Client: The target is a VOC domain-containing protein: MIDHLDHLVLTSTDAGATIDFYTRVLGMQLETFGENRVAFRFGNQKINLHVRGEEFEPKAHLPVPGALDLCFIASIPLDAVIERLGAAGWPIVQGPVARTGATQKIRSVYVRDPDLNLIEISELAAP

The starting nanobody, numbered sequentially, is: EVQLVESGGGLVQAGGSLRLFCAASGFTVKDYSMAWLRQAPGKRREWVATILNGGLTYYADSVKDRFTISRDNAKNTVSLQMNSLKPEDTAIYFCARYRFPPNVDPEGLAIYWGQGTQVTVSS

Backbone model:
Amino acid sequence: MIDHLDHLVLTSTDAGATIDFYTRVLGMQLETFGENRVAFRFGNQKINLHVRGEEFEPKAHLPVPGALDLCFIASIPLDAVIERLGAAGWPIVQGPVARTGATQKIRSVYVRDPDLNLIEISELAAP
Amino acid sequence: EVQLVESGGGLVQAGGSLRLFCAASGFTVKDYSMAWLRQAPGKRREWVATILNGGLTYYADSVKDRFTISRDNAKNTVSLQMNSLKPEDTAIYFCARYRFPPNVDPEGLAIYWGQGTQVTVSS
């Protein structure tokens, strides 16, 4: 029945800082739609942005900023990810470390987004 | 060719004001989301203000109520009005254009930067 995740919603306390992180730092594409609605596009997926207290209905029961723990597969080698995070001035809080991904083993680094959501950025590793 | 050129920096005393300008060429500023960032000596580059292509604005907490981002579509410029300046506002200020989806703009995949303009606030 379900094939894949199409999109998720991120609730932020600071939309501007969140836009800066997901676009400048992570390299996602900034999409605007409707009246000043924001999404971050990557691959065949997106993250829709809500601002805390201004969420669109229907919404998550508890749309708590900082509650997300996400893993993204990078389109570039992990060493290049580390270099780009350094150039963007965004600190790595853990890694590189080995982890088990959904399809295979991965190598990961972790950062925090502006709401302290945990963001794992990974490359696929040989079995 | 996309270019961003910042100007209006200088030396100012604490409590003073400056207005920064970002002249854009190779694209129309109203069609893109634009930002100001800054980098103090020995510090990482930090986000200051954003204006969405729809006109909505956002500010970092450290500059909220003191700085105003705006654009002039006729002049194809973005500006940053900086009031009540503090020594901690001392930095190189950069204008940037965010990445856009390729189906909107095939050349939208890269973030673009200006060269920066120095702002120095003396006590």

Consultant: Every structure and outcome here is a prediction, and none rests on measurement.

Client: Estimate whether threonine in place of the binder's Phe100 improves, impairs or maintains binding.

Consultant: It likely impairs binding. Phe100, in CDR3, only grazes target Gln29 and Leu30, yet with threonine the binder has no reliable placement. Such light contacts don't explain the loss. The start remains the running best.

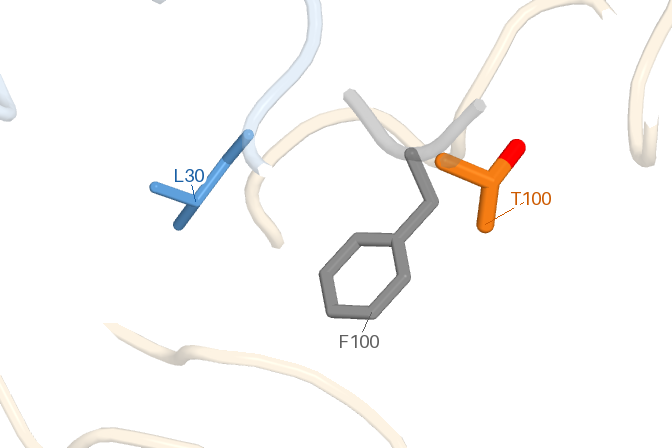
Threonine (orange) in place of Phe100 (gray), overlaid on the earlier pose, with target Leu30 (blue). Only one of the repeated predictions is pictured each time, with dashes for its possible hydrogen bonds; only those that persist from model to model count as bonds in the text.

Client: Is binding worse or better with threonine in place of Tyr58?

Consultant: Far worse, by prediction. This CDR2 tyrosine lies against Ala15, Gly16 and Ile19 on a target helix, and the new design finds no convincing fit. Glycine leaves a flat patch that a ring can cover and threonine probably cannot. Tyr58 stays.

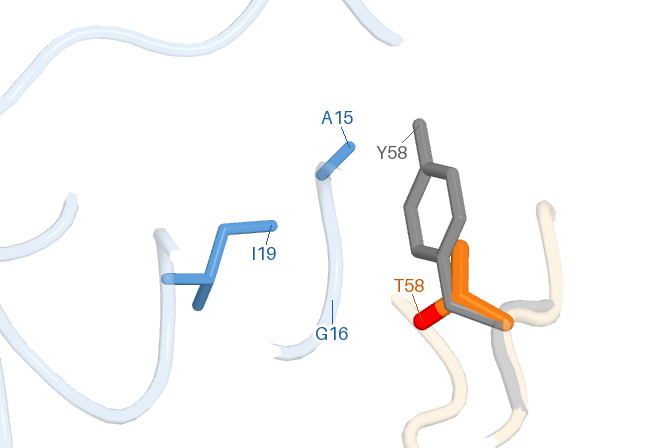
Threonine in place of Tyr58, overlaid near target Ala15, Gly16 and Ile19.

Client: Characterise the binding outcome of glutamate in place of Pro102.

Consultant: Improved binding is predicted. The CDR3 proline brushes target Gln29, while glutamate holds no lasting contact. Elsewhere, binder Phe100 settles against target Leu30, and binder Ala110 against target Gly27. Removing a rigid proline may let the loop sit better. This becomes the running best.

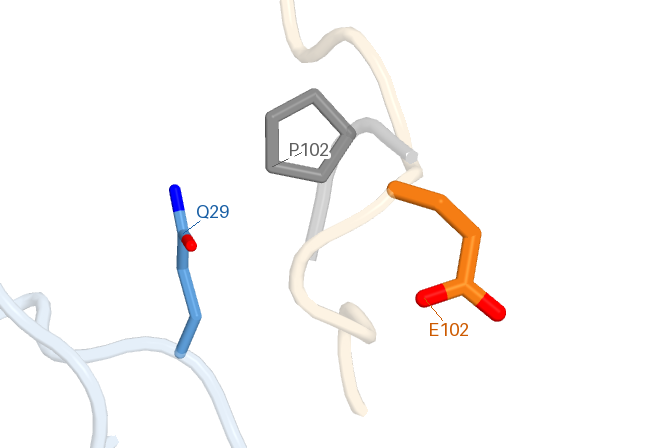
Glutamate in place of Pro102, with target Gln29.

Client: What is the expected outcome of leucine in place of Ile111?

Consultant: Probably improved binding. Isoleucine at this CDR3 position hardly reaches target Arg24, whereas leucine rests on both Thr23 and Arg24 of that helix. Branching farther from the backbone seems to bring the same nonpolar bulk closer to the target. Leu111 is carried forward.

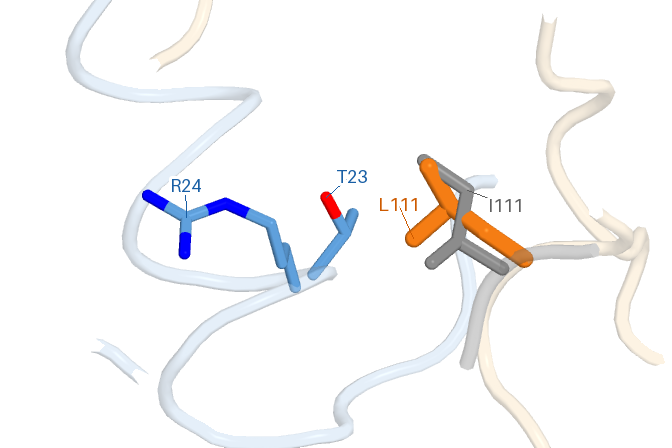
Leucine in place of Ile111, with target Thr23 and Arg24.

Client: Do leucine in place of Ser33 and proline in place of Leu52 together make it bind better?

Consultant: No, predicted binding is far worse. Ser33 in CDR1 skims target Leu30 and Thr32, and Leu52 in CDR2 leans on target Asn36 and Val38. With both changed, no dependable pose emerges. Leucine might crowd the interface, or proline distort CDR2, but this design cannot separate them. Neither is kept.

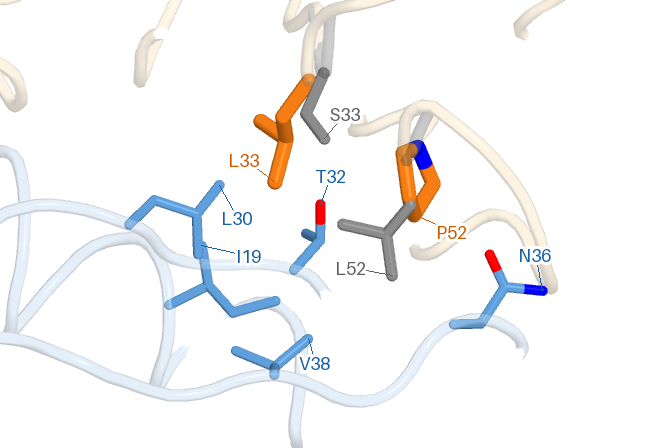
Leucine in place of Ser33 and proline in place of Leu52, overlaid near target Leu30, Thr32, Asn36 and Val38.

Client: Is it a worse binder than the running best with just glutamine in place of Ser33?

Consultant: Yes, it is expected to bind far worse. Serine's light touch on target Leu30 and Thr32 gives way to an uncertain placement of the whole binder. There is probably too little room beside that target strand for a long side chain. Ser33 stays.

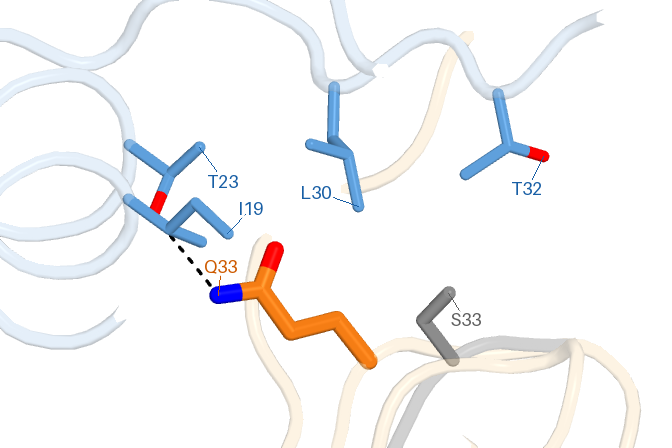
Glutamine in place of Ser33, with target Ile19, Thr23, Leu30 and Thr32.

Client: Estimate how threonine in place of Phe100 affects the present running best.

Consultant: It likely improves binding. Phenylalanine grazes target Leu30 and Thr32, and threonine grazes target Gln29 and Leu30, so the contacts offer little explanation. The same change hurts the starting design, which suggests that Glu102, Leu111 or both alter what the binder's loop can accommodate. Thr100 joins the running best.

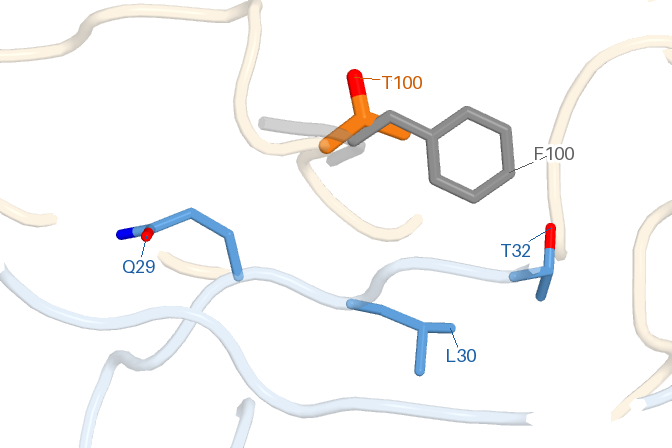
Threonine in place of Phe100, with target Gln29, Leu30 and Thr32.

Client: Is binding worse or better with threonine in place of Ser33 and arginine in place of Tyr98?

Consultant: Far worse, as modelled, with no trustworthy pose. Ser33 only skims the target, but Tyr98 in CDR3 nestles against target Ile19, Thr23 and Leu30. A charge probably suits that largely nonpolar patch poorly, though Thr33 may share the blame. Both changes are dropped.

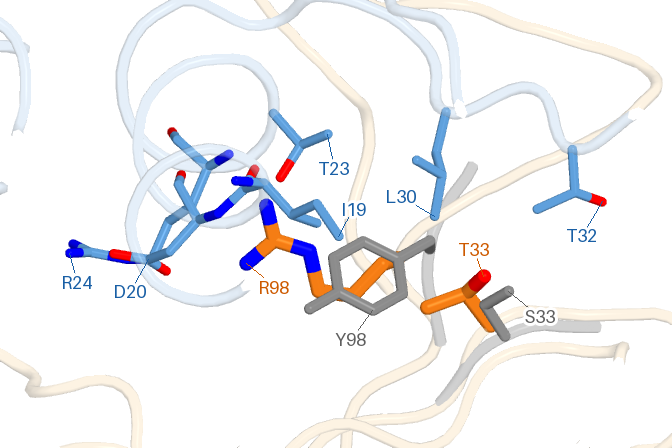
Threonine in place of Ser33 and arginine in place of Tyr98, overlaid near target Ile19, Thr23, Leu30 and Thr32.

Client: Characterise the outcome of aspartate in place of Tyr98 with asparagine in place of Thr100.

Consultant: Greatly impaired binding is predicted. Tyr98 covers target Ile19, Thr23 and Leu30, and Thr100 brushes target Gln29 and Leu30; their replacements leave the binder without a clear position. A short acid on a greasy patch is the likelier cause, but neither change is isolated. The running best stands.

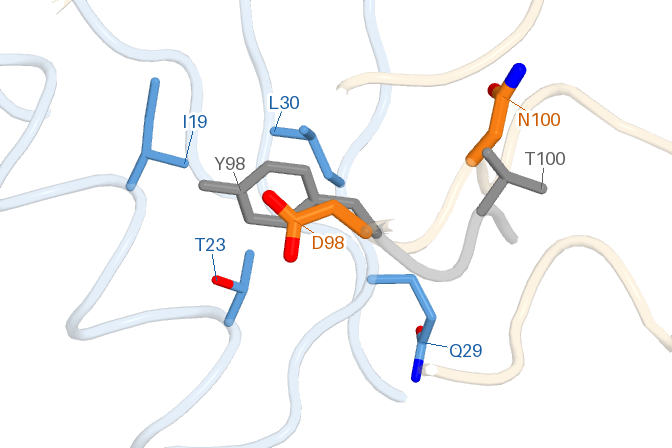
Aspartate in place of Tyr98 and asparagine in place of Thr100, overlaid near target Ile19, Thr23, Gln29 and Leu30.

Client: What is the expected outcome of histidine in place of Pro101?

Consultant: Probably about unchanged binding. This CDR3 proline sits against target Gln29, Glu31 and Arg41, while histidine only just reaches Gln29. That packing therefore seems to contribute little. Pro101 stays.

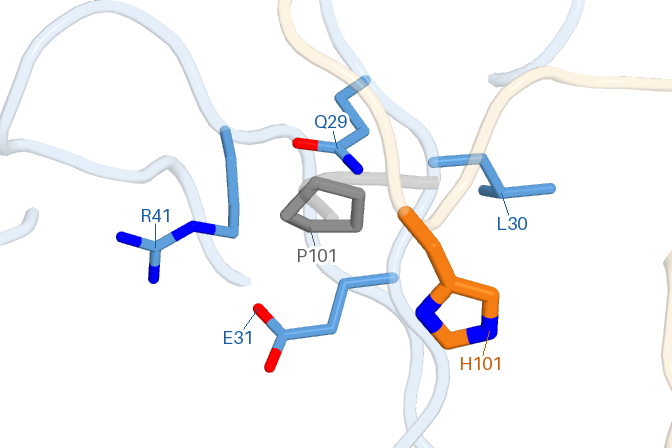
Histidine in place of Pro101, with target Gln29, Glu31 and Arg41.

Client: Quick question: does leucine in place of Tyr98 make it bind better?

Consultant: No, computed binding is far worse. Tyrosine spans target Ile19, Thr23 and Leu30, and leucine yields no credible arrangement. Being nonpolar is apparently not enough; the ring's reach and flat shape probably matter. Tyr98 stays.

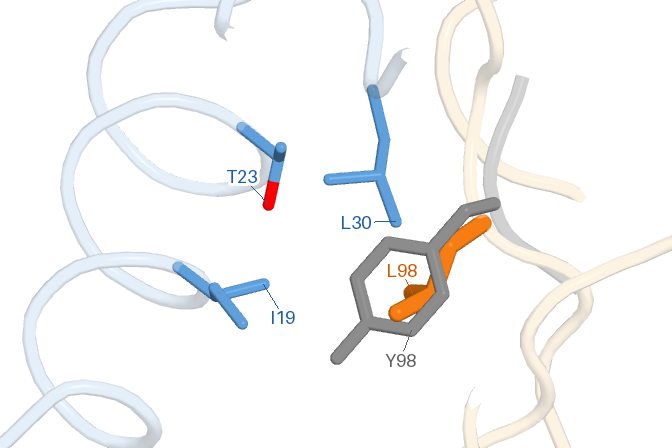
Leucine in place of Tyr98, overlaid near target Ile19, Thr23 and Leu30.

Client: Is it a worse binder than the running best with tryptophan in place of Leu111?

Consultant: Yes, it is predicted to bind worse. Either side chain rests on target Arg24. Binder Arg99 gains a hydrogen bond to the backbone of target Gly27, but binder Ala110 leaves that glycine and framework Trp113 leaves target Arg24. The bulky ring may displace its neighbours. Leu111 stays.

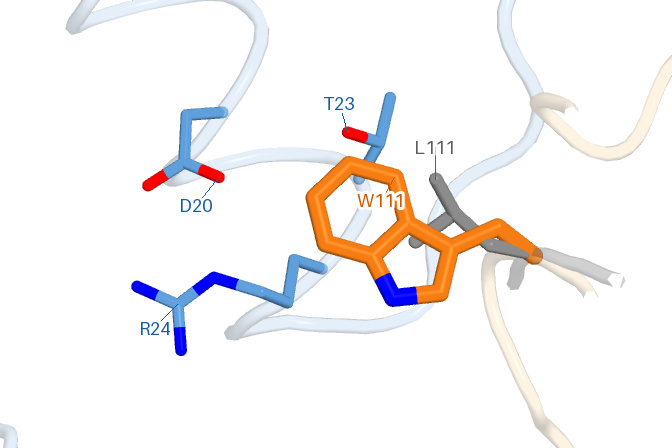
Tryptophan in place of Leu111, with target Asp20, Thr23 and Arg24.

Client: Estimate whether aspartate in place of Pro101 improves, impairs or maintains binding.

Consultant: It likely maintains binding. Proline's packing against target Gln29, Glu31 and Arg41 gives way to a backbone hydrogen bond with Gln29, while binder Arg99 loses its backbone bond to target Leu30. Gain and losses may roughly cancel. The running best keeps proline.

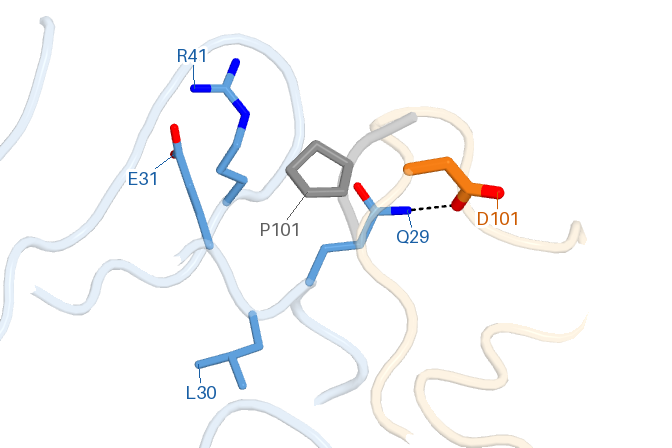
Aspartate in place of Pro101, with target Gln29, Leu30, Glu31 and Arg41.

Client: Is binding worse or better with aspartate in place of Asn103 and serine in place of Glu107?

Consultant: Better, by prediction. Both lie in CDR3. Position 103 has no persistent target contact before or after, and serine gives up Glu107's backbone hydrogen bond to target Arg84 without replacing it. The contacts don't explain the gain, and neither change can take sole credit. Both are carried forward.

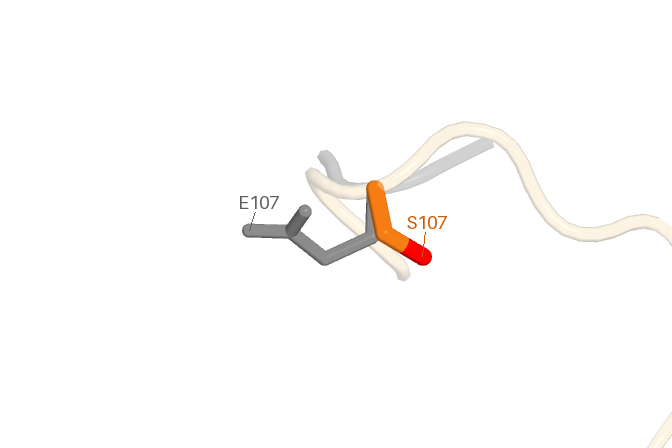
Serine in place of Glu107, with no target residue near enough to draw.

Client: Characterise the binding outcome of methionine in place of Tyr98.

Consultant: Strongly impaired binding is expected. Methionine keeps target Leu30 but loses Ile19 and Thr23, and the binder shifts. Framework Arg44 loses its hydrogen bond to the backbone of target Gly86, while binder Asn53 and Pro101 stop packing against target Thr32 and Arg41, respectively. A flexible chain apparently cannot bridge helix and strand as the ring does. Tyr98 stays.

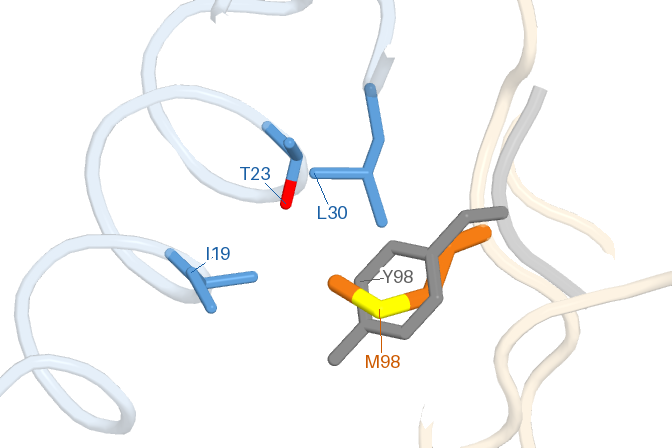
Methionine in place of Tyr98, with target Ile19, Thr23 and Leu30.

Client: What is the expected outcome of proline in place of Arg99?

Consultant: Probably diminished binding. This CDR3 position keeps its backbone hydrogen bond with target Leu30 but no longer lies against target Gln29. Binder Leu109 newly meets target Arg84, which seemingly fails to offset the lost packing or the added stiffness. Arg99 stays.

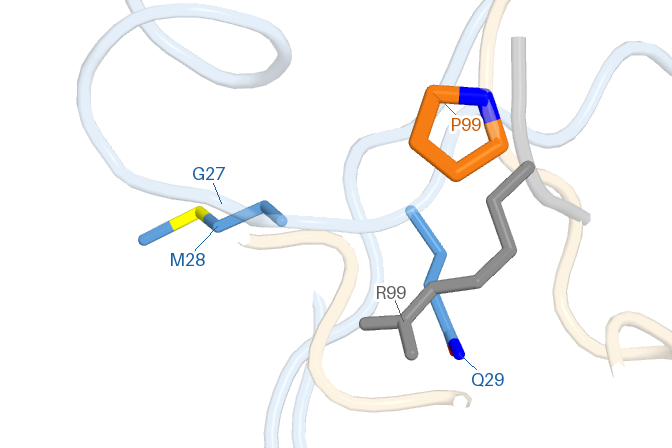
Proline in place of Arg99, with target Gly27, Met28 and Gln29.

Client: Which design ranks best overall?

Consultant: The one carrying Thr100, Glu102, Asp103, Ser107 and Leu111, all in CDR3. It is predicted to bind far better than the start, with a confidently modelled interface.

Its sequence is: EVQLVESGGGLVQAGGSLRLFCAASGFTVKDYSMAWLRQAPGKRREWVATILNGGLTYYADSVKDRFTISRDNAKNTVSLQMNSLKPEDTAIYFCARYRTPEDVDPSGLALYWGQGTQVTVSS

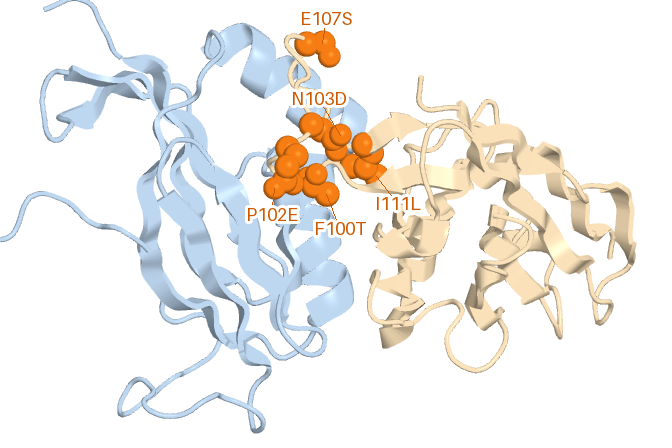
The final complex, with the target pale blue, the binder pale orange and side chains that differ from the start as orange spheres.

Client: What does this target want from a binder?

Consultant: The predictions favor tyrosine rings at binder positions 58 and 98, the first over target Ala15, Gly16 and Ile19, the second across target Ile19, Thr23 and Leu30. They also favor a small serine at 33, arginine at 99 along the target strand, and leucine at 111 against target Arg24. Framework Leu37, Trp47 and Trp113 line the target helix, and binder Asn53 hydrogen-bonds to target Thr32, though no design tests these.

Binder position 101 tolerates histidine or aspartate. Glu102 and the pairing of Asp103 with Ser107 are favored without steady contacts of their own, and Thr100 only once Glu102 and Leu111 are present. The predictions disfavor replacing either tyrosine with a nonaromatic side chain, enlarging Ser33, or placing proline at 99 or tryptophan at 111.